The target was a 173-residue bacterial macro domain-containing protein, possibly a single domain of a longer chain.

Target sequence: MPEITFVRGDATTPQGKGPKIIAHVCNDIGGWGKGFVLALSRRLPEPERAYRAWHRDRAHNDFGLGALQLVPVGPRTWVANMVGQRGTRTGGKGVPVRYEAIDTALAGLADRALELRASVHMPRIGCGLAGGTWSRVEPLVTGRLAARGIAVTVYDLGDHAGNGAGGPDRVGA

Starting 64-residue minibinder: DTEEFNDYMLRLRRAFFRYKATGDERDRREMERFRRRLERVKEENPNNPWIQMKFKVAERMVSR

Predicted complex (target, then binder):
């Protein structure tokens, strides 16, 4: 039975063989300035460029909560920009995370991963600045990806000060 | 009104994936319900070109 694998590491350099999709959650207002997306852009410029164009032309495309954009970043590697949060700040509508939007985007991701025979690699999506909790997100990842036989690895960053691979991780964030 | 339109878009998208997975007539009817709600928002906003154009995209999405 496929299960979610948790490792210490950087989701922008996913481990393992075969085709891979790096999945993460985007906002619905065209922002790309904090959190995981900065690490992503430092290694792979295509996802930010594609996301900005997708949002800019959103009247003519499917951009919006629950949507998925799959961006090629290598011969067998893609990044999935999943629109799963409203705005970027906690406000009158609560925290940015939208669990139903994440669930919907994960359904589309599953179809694409099966088509590509790709494993899925992600940070703890929807958590941290988006204000979600992994206990609310994990069942969605299990139900939409792992339950369909898709291999999923979740990456926790370790301490940053001088560590290479293998430093201790902190829970969450 | 664009906020309302976007909420119905998410509901439509969710119903679409549910129907795609189940083939159940109840899921098809729910998908049609939200398509009609989007259509009503479009009709109530005839001078909003964003809503007019985005509704066409929504219909294309669900006809796949």
């Amino acid at each position: 039975m496929p299960e979610i694998t948790f490792v210490r590491g950087d989701a922008t350099t996913p481990q393992g063989k075969g085709p891979k999709i790096i999945a993460h959650v985007c906002n619905d207002i065209g922002g790309w300035g904090k959190g995981f997306v900065l690490a992503l852009s430092r290694r792979l410029p295509e996802p930010e460029r594609a996301y900005r164009a997708w949002h800019r032309d959103r009247a003519h495309n499917d951009f919006g909560l629950g949507a998925l954009q799959l961006v090629p970043v290598g011969p067998r590697t893609w990044v999935a920009n999943m629109v799963g949060q409203r705005g970027t700040r906690t406000g009158g509508k609560g925290v940015p995370v939208r669990y139903e939007a994440i669930d919907t985007a994960l359904a589309g991701l599953a179809d694409r991963a099966l088509e590509l025979r790709a494993s899925v690699h992600m940070p703890r999506i929807g958590c941290g600045l988006a204000g979600g909790t992994w206990s609310r997100v994990e069942p969605l990842v299990t139900g939409r990806l792992a339950a369909r036989g898709i291999a999923v690895t979740v990456y926790d960053l370790g301490d940053h000060a001088g560590n290479g691979a293998g430093g201790p991780d902190r829970v969450g964030a | 009104d664009t906020e309302e339109f976007n909420d119905y878009m998410l509901r439509l998208r969710r119903a679409f994936f549910r129907y795609k997975a189940t083939g159940d007539e109840r899921d098809r009817r729910e998908m049609e319900r939200f398509r009609r709600r989007l259509e009503r928002v479009k009709e109530e906003n005839p001078n909003n070109p964003w809503i007019q154009m985005k509704f066409k995209v929504a219909e294309r999405m669900v006809s796949r």

The site spanned a target loop (R58 to L65), the adjoining strand (G66, A67) and a helix carrying E100, A101 and T104. Binder helices 1 and 3 faced it. All structures and binding effects here came from computation rather than measurement.

## Mutant 1

E3W, F17K and K54N, compared with the starting design, were predicted to reduce affinity sharply. Binder E3 had paired with target K93, F17 had rested against the target helix, and K54 had hydrogen-bonded to the target loop's backbone. The mutant could not be placed reliably, and the start remained the current lead.

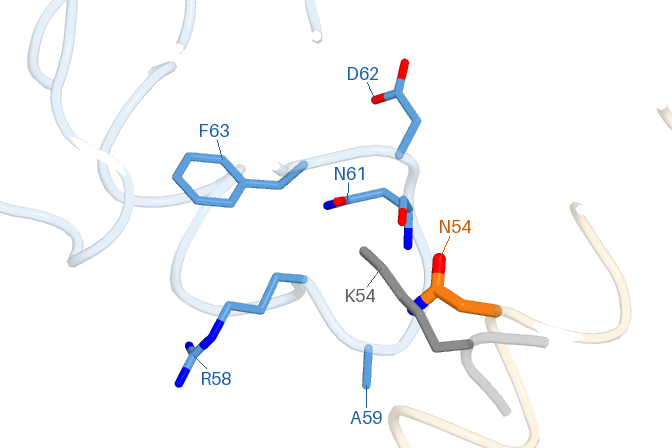
K54N overlaid on the starting complex, with the old side chain gray, the new one orange, and target R58, A59 and N61 to F63 blue. Dashes in these pictures mark polar contacts in a single prediction; the text counts only contacts that most of the models share.

## Mutant 2

R11Y, F17H and K54W produced much looser predicted binding than the current lead. The mutations removed the charge that paired R11 with target E100 and put a bulky ring in place of K54's backbone-binding amine. Without a dependable bound structure, the cause stayed unresolved.

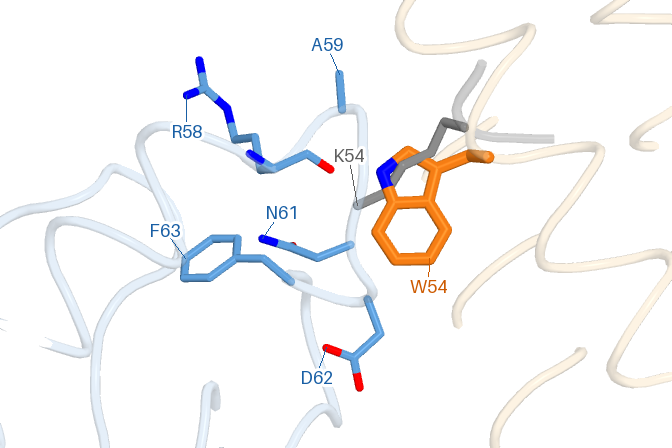
K54W superimposed on the starting complex, near target R58, N61 and F63.

## Mutant 3

For E3K, L10A and K54N, modelled affinity fell far below the current lead's. No trustworthy complex emerged. E3K reversed a charge facing target K93, and L10A shortened a side chain touching target L65 and A101. Every mutant so far had lost K54, making it a suspect, though never in isolation.

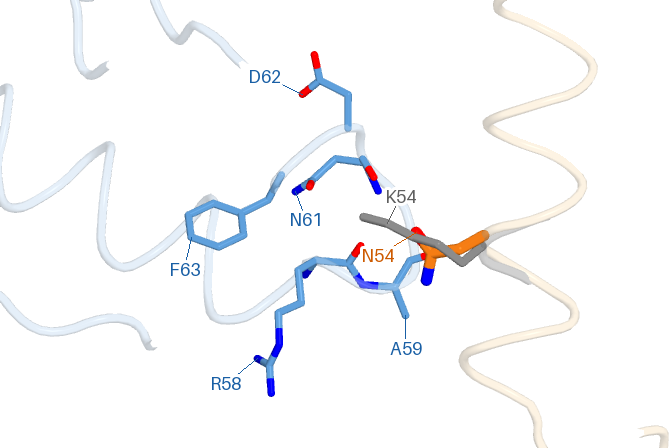
K54N overlaid on the starting complex, beside target R58, N61 and F63.

## Mutant 4

W50Y and K56E, compared with the current lead, were predicted to enhance affinity greatly. In helix 3, W50 had contacted target A59, whereas Y50 also reached R58. Position 56 made no lasting target contact either way. Tyrosine may have fitted the loop better, though the charge reversal could also have contributed. Both were kept.

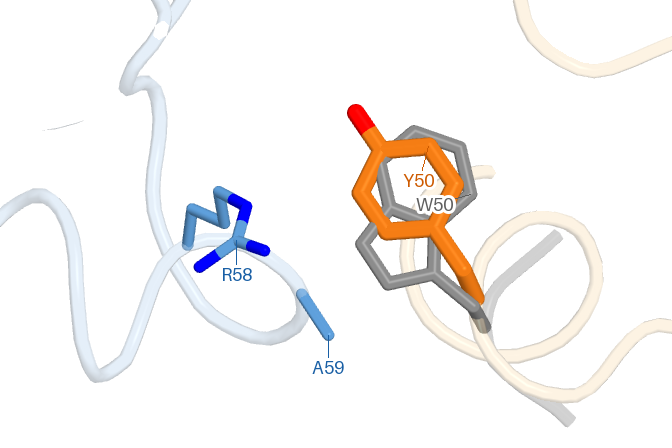
W50Y beside target R58 and A59.

## Mutant 5

M53G produced tighter computed binding than the current lead and was carried forward. Methionine had lain against target A59 and H60, which glycine only grazed, and binder K54 lost its packing against A59. These reduced contacts did not explain the gain.

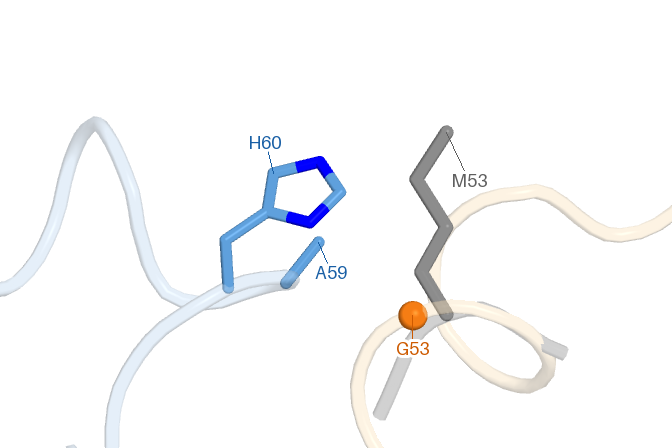
M53G beside target A59 and H60.

## Mutant 6

With L10F and K20R, predicted affinity stayed near that of the current lead, so neither was adopted. F10 added target G66 and E100 to leucine's contacts, and R20 kept the salt bridge to target D111. Binder R14 gained a salt bridge to target E100 but lost its bonds to D103, T104 and the E100 backbone, possibly offsetting the extra packing.

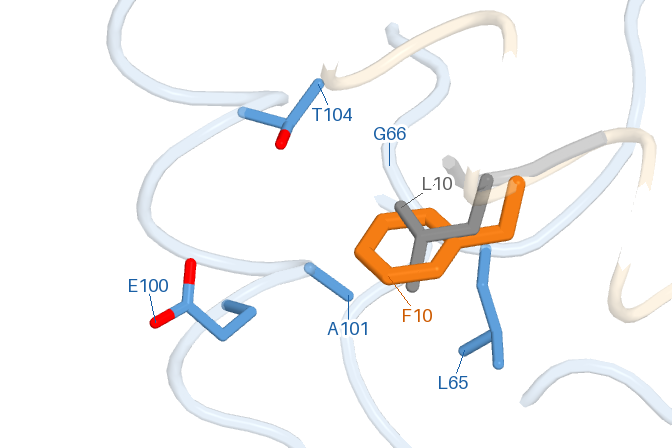
L10F among target L65, G66, E100 and A101.

## Mutant 7

F17H and G53Q were predicted to roughly preserve the current lead's affinity. H17 only skimmed target T104, A107 and G108, where phenylalanine had sat closely, while Q53 lay against target A59 and H60 and hydrogen-bonded to the latter. Binder D7 also gained a salt bridge to target R86. Gains and losses may have cancelled, and neither mutation was kept.

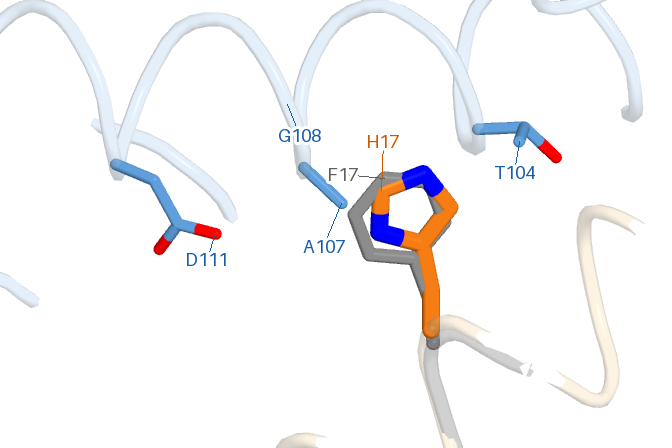
F17H facing target T104, A107, G108 and D111.

## Mutant 8

M9F and L10F gave tighter modelled binding than the current lead, and both were kept. F10 again spread across target L65, G66, E100 and A101, while binder R14 lost polar contacts and K54 regained its packing against target A59. Position 9 had no stable target contact before or after. Since L10F had brought no gain alongside K20R, its broader footprint could not take sole credit.

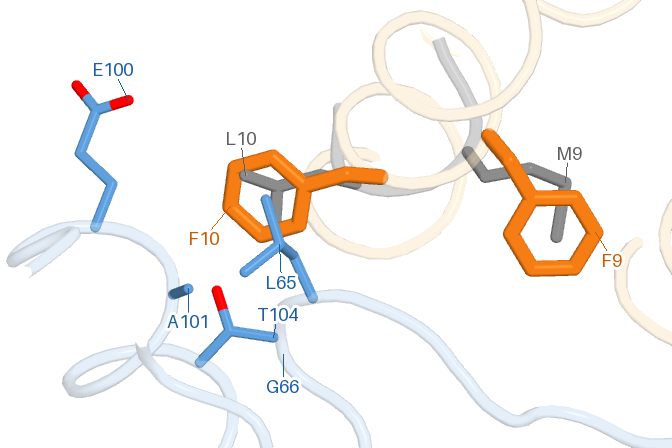
L10F and M9F, with target L65, G66, E100 and A101.

## Mutant 9

For R11E, A21L and R33K, computed affinity remained about level with the current lead. R11 had by now only brushed target E100, and none of the new side chains engaged the target steadily. New contacts from binder D7 to target R86 and binder F17 to target T104 brought no evident benefit. The lead was unchanged.

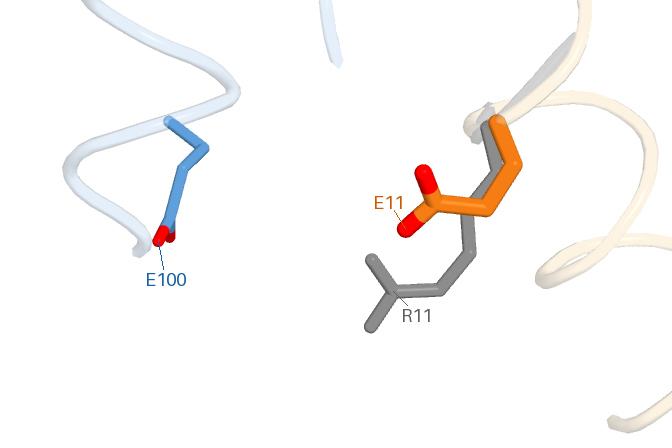
R11E near target E100.

## Mutant 10

R33K alone was predicted to preserve affinity relative to the current lead, and was not adopted. This helix 2 position kept its positive charge, and neither residue held a contact with the target.

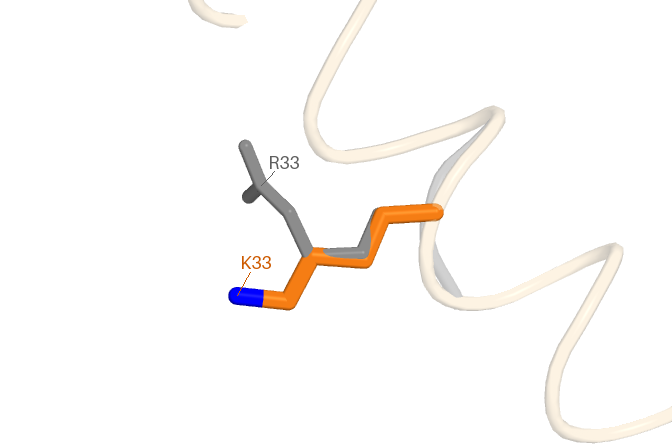
R33K, with no target residue near enough to draw.

## Mutant 11

R13Q produced far looser predicted binding than the current lead and was dropped. R13 had hydrogen-bonded to the backbone of target D62, G64 and L65 while lying across G66, A67 and T104. Glutamine made only glancing contacts. This single mutation suggested that the site depended on arginine's reach and its guanidinium group, a good donor to backbone carbonyls.

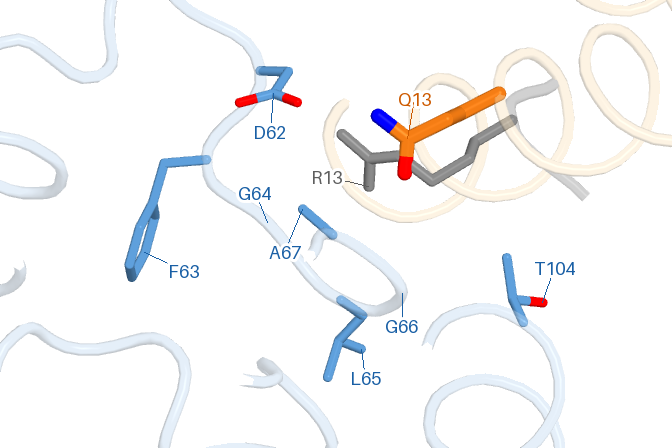
R13Q beside target D62 to A67 and T104.

## Mutant 12

With G53V, K54P and V57F, expected affinity dropped steeply from the current lead's, and no reliable placement was found. Proline lacks the amine that K54 offered the target loop and tends to disrupt helices. Phenylalanine may also have crowded target H60 and N61, where V57 had sat. The set was discarded.

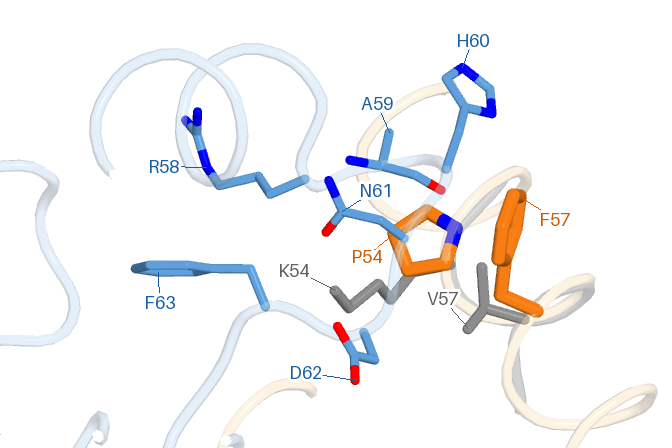
K54P and V57F overlaid on the earlier complex, along target R58 to F63.

## Mutant 13

E3D, F10L and K54R, compared with the current lead, were predicted to reduce affinity greatly and were not kept. D3 retained the salt bridge to target R86, and R54 reproduced lysine's loop contacts. L10 lost target G66 and E100, although binder R14 recovered its earlier polar bonds. Losing the aromatic ring may have mattered, but the contacts did not explain so large a fall.

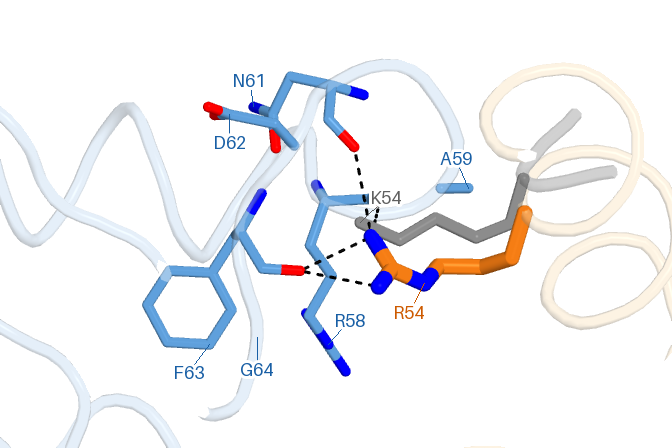
K54R beside target R58, A59, N61 and F63.

## Mutant 14

F10L, R13N and K54L gave much looser computed binding than the current lead and were dropped. The bound arrangement was too uncertain to read. Asparagine is far shorter than arginine, and leucine's side chain cannot hydrogen-bond, so the grip of both positions on the target backbone was probably compromised.

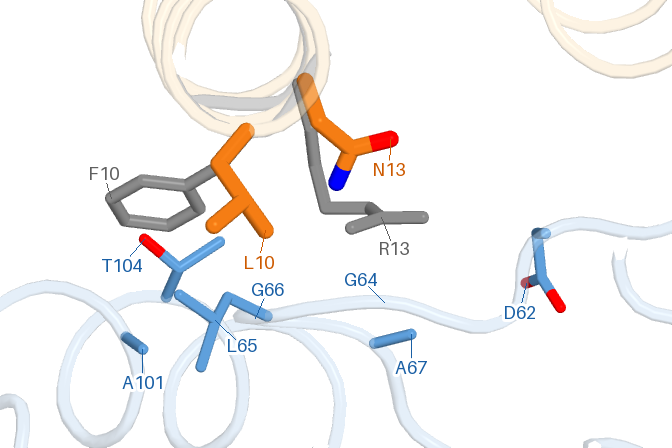
R13N and F10L superimposed on the earlier complex, near target D62, L65, G66 and A101.

## Mutant 15

For R13P, Y50W and K54D, predicted affinity was greatly diminished versus the current lead, which stayed in place. No credible complex was obtained. Proline removed R13's donors and may have distorted helix 1, while aspartate would be expected to repel the target carbonyls near position 54. Y50W restored the starting residue, with unknown effect.

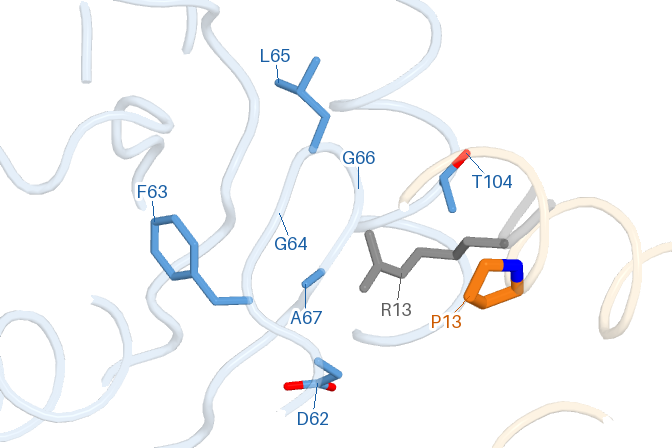
R13P overlaid on the earlier complex, beside target D62 to A67 and T104.

## Mutant 16

F17T, A21L and R64Q were predicted to enhance affinity over the current lead, and all were carried forward. F17 had been only grazing target T104, whereas the smaller threonine settled against it. L21 made light new contact with target A107, R144 and R148, and binder position 64 remained unengaged. A better fit at T104 was plausible, as A21L had brought no gain within mutant 9, but no mutation was isolated.

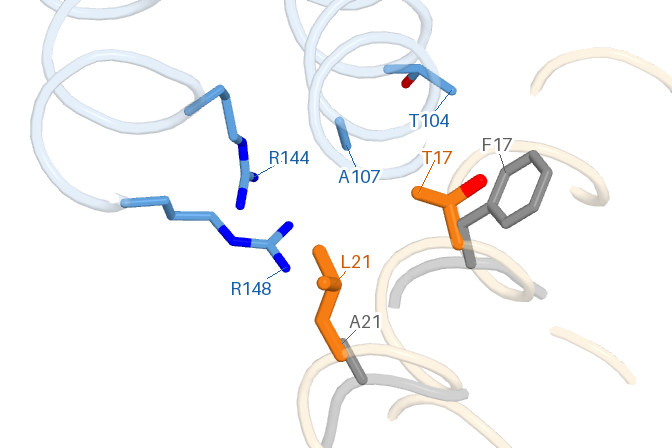
F17T and A21L, with target T104, A107, R144 and R148.

## Mutant 17

E3D produced modelled binding about equivalent to the current lead's and was not adopted. Aspartate kept glutamate's salt bridges to target R86 and K93, whose flexible side chains could presumably accommodate a shorter acid. This made E3D an unlikely cause of the loss in mutant 13.

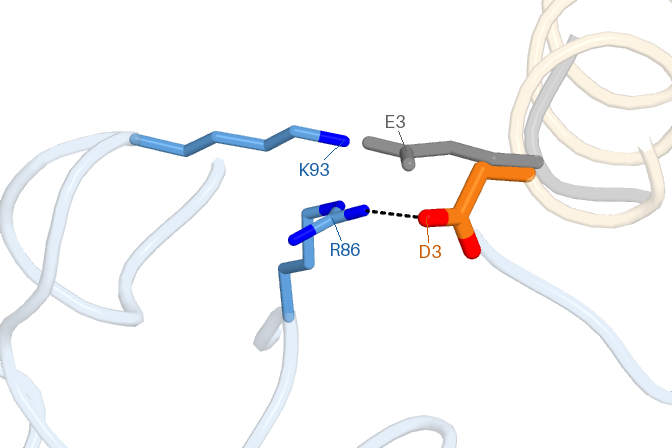
E3D near target R86 and K93.

## Mutant 18

With R13D, computed affinity fell far below the current lead's, and the mutation was discarded. The hydrogen bonds to the backbone of target D62 and L65 vanished, and contact with G66, A67 and T104 became marginal. New contacts from binder F9 to target D62 and binder R11 to target E100 did not compensate. As with glutamine, a shorter side chain without positive charge appeared unable to replace arginine.

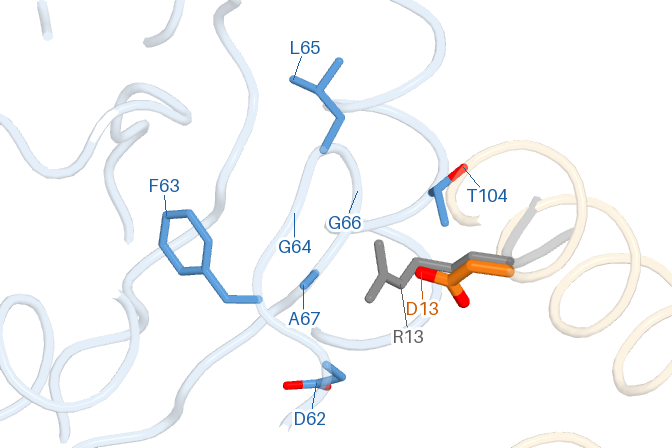
R13D beside target D62 to A67 and T104.

## The resulting design

Mutant 16 was the best overall, with a confidently modelled interface and far better predicted binding than the start. It carried M9F, L10F, F17T, A21L, W50Y, M53G, K56E and R64Q.

Final sequence: DTEEFNDYFFRLRRAFTRYKLTGDERDRREMERFRRRLERVKEENPNNPYIQGKFEVAERMVSQ

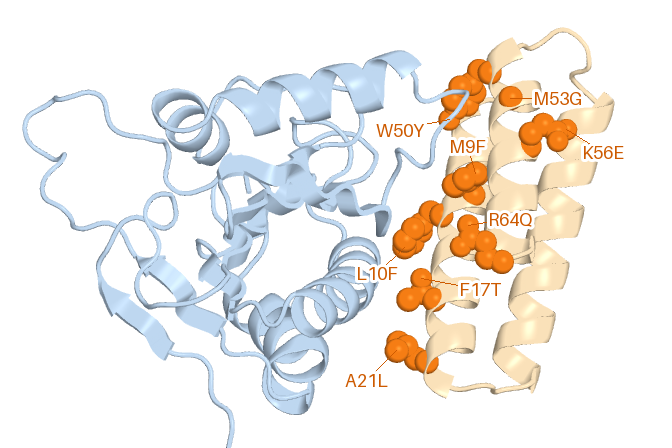
The final complex, with the target pale blue, the binder pale orange and side chains that differ from the start as orange spheres.

## What the predictions favored

The predictions favored long, positively charged binder side chains that hydrogen-bond to the target loop's backbone. The clearest case was R13, against target D62 and L65. Binder K54 played a similar part at target R58, N61 and F63. Every mutant replacing it fared much worse, even with arginine, though all carried other mutations.

Around these anchors, the favored binder had an aromatic F10 across target L65, G66, E100 and A101, with binder R14 also against E100. A compact T17 met target T104, an aromatic Y50 met target R58 and A59, and a small hydrophobic V57 met target H60 and N61. None of these preferences was tested alone. Either acid served at binder position 3, opposite target R86 and K93, and glycine was preferred to methionine at binder position 53.

The predictions argued most directly against shorter neutral or acidic residues at binder position 13, and less directly against replacing K54, reverting F10 to leucine or putting proline in the contacting helices. Added contacts alone did not guarantee tighter predicted binding.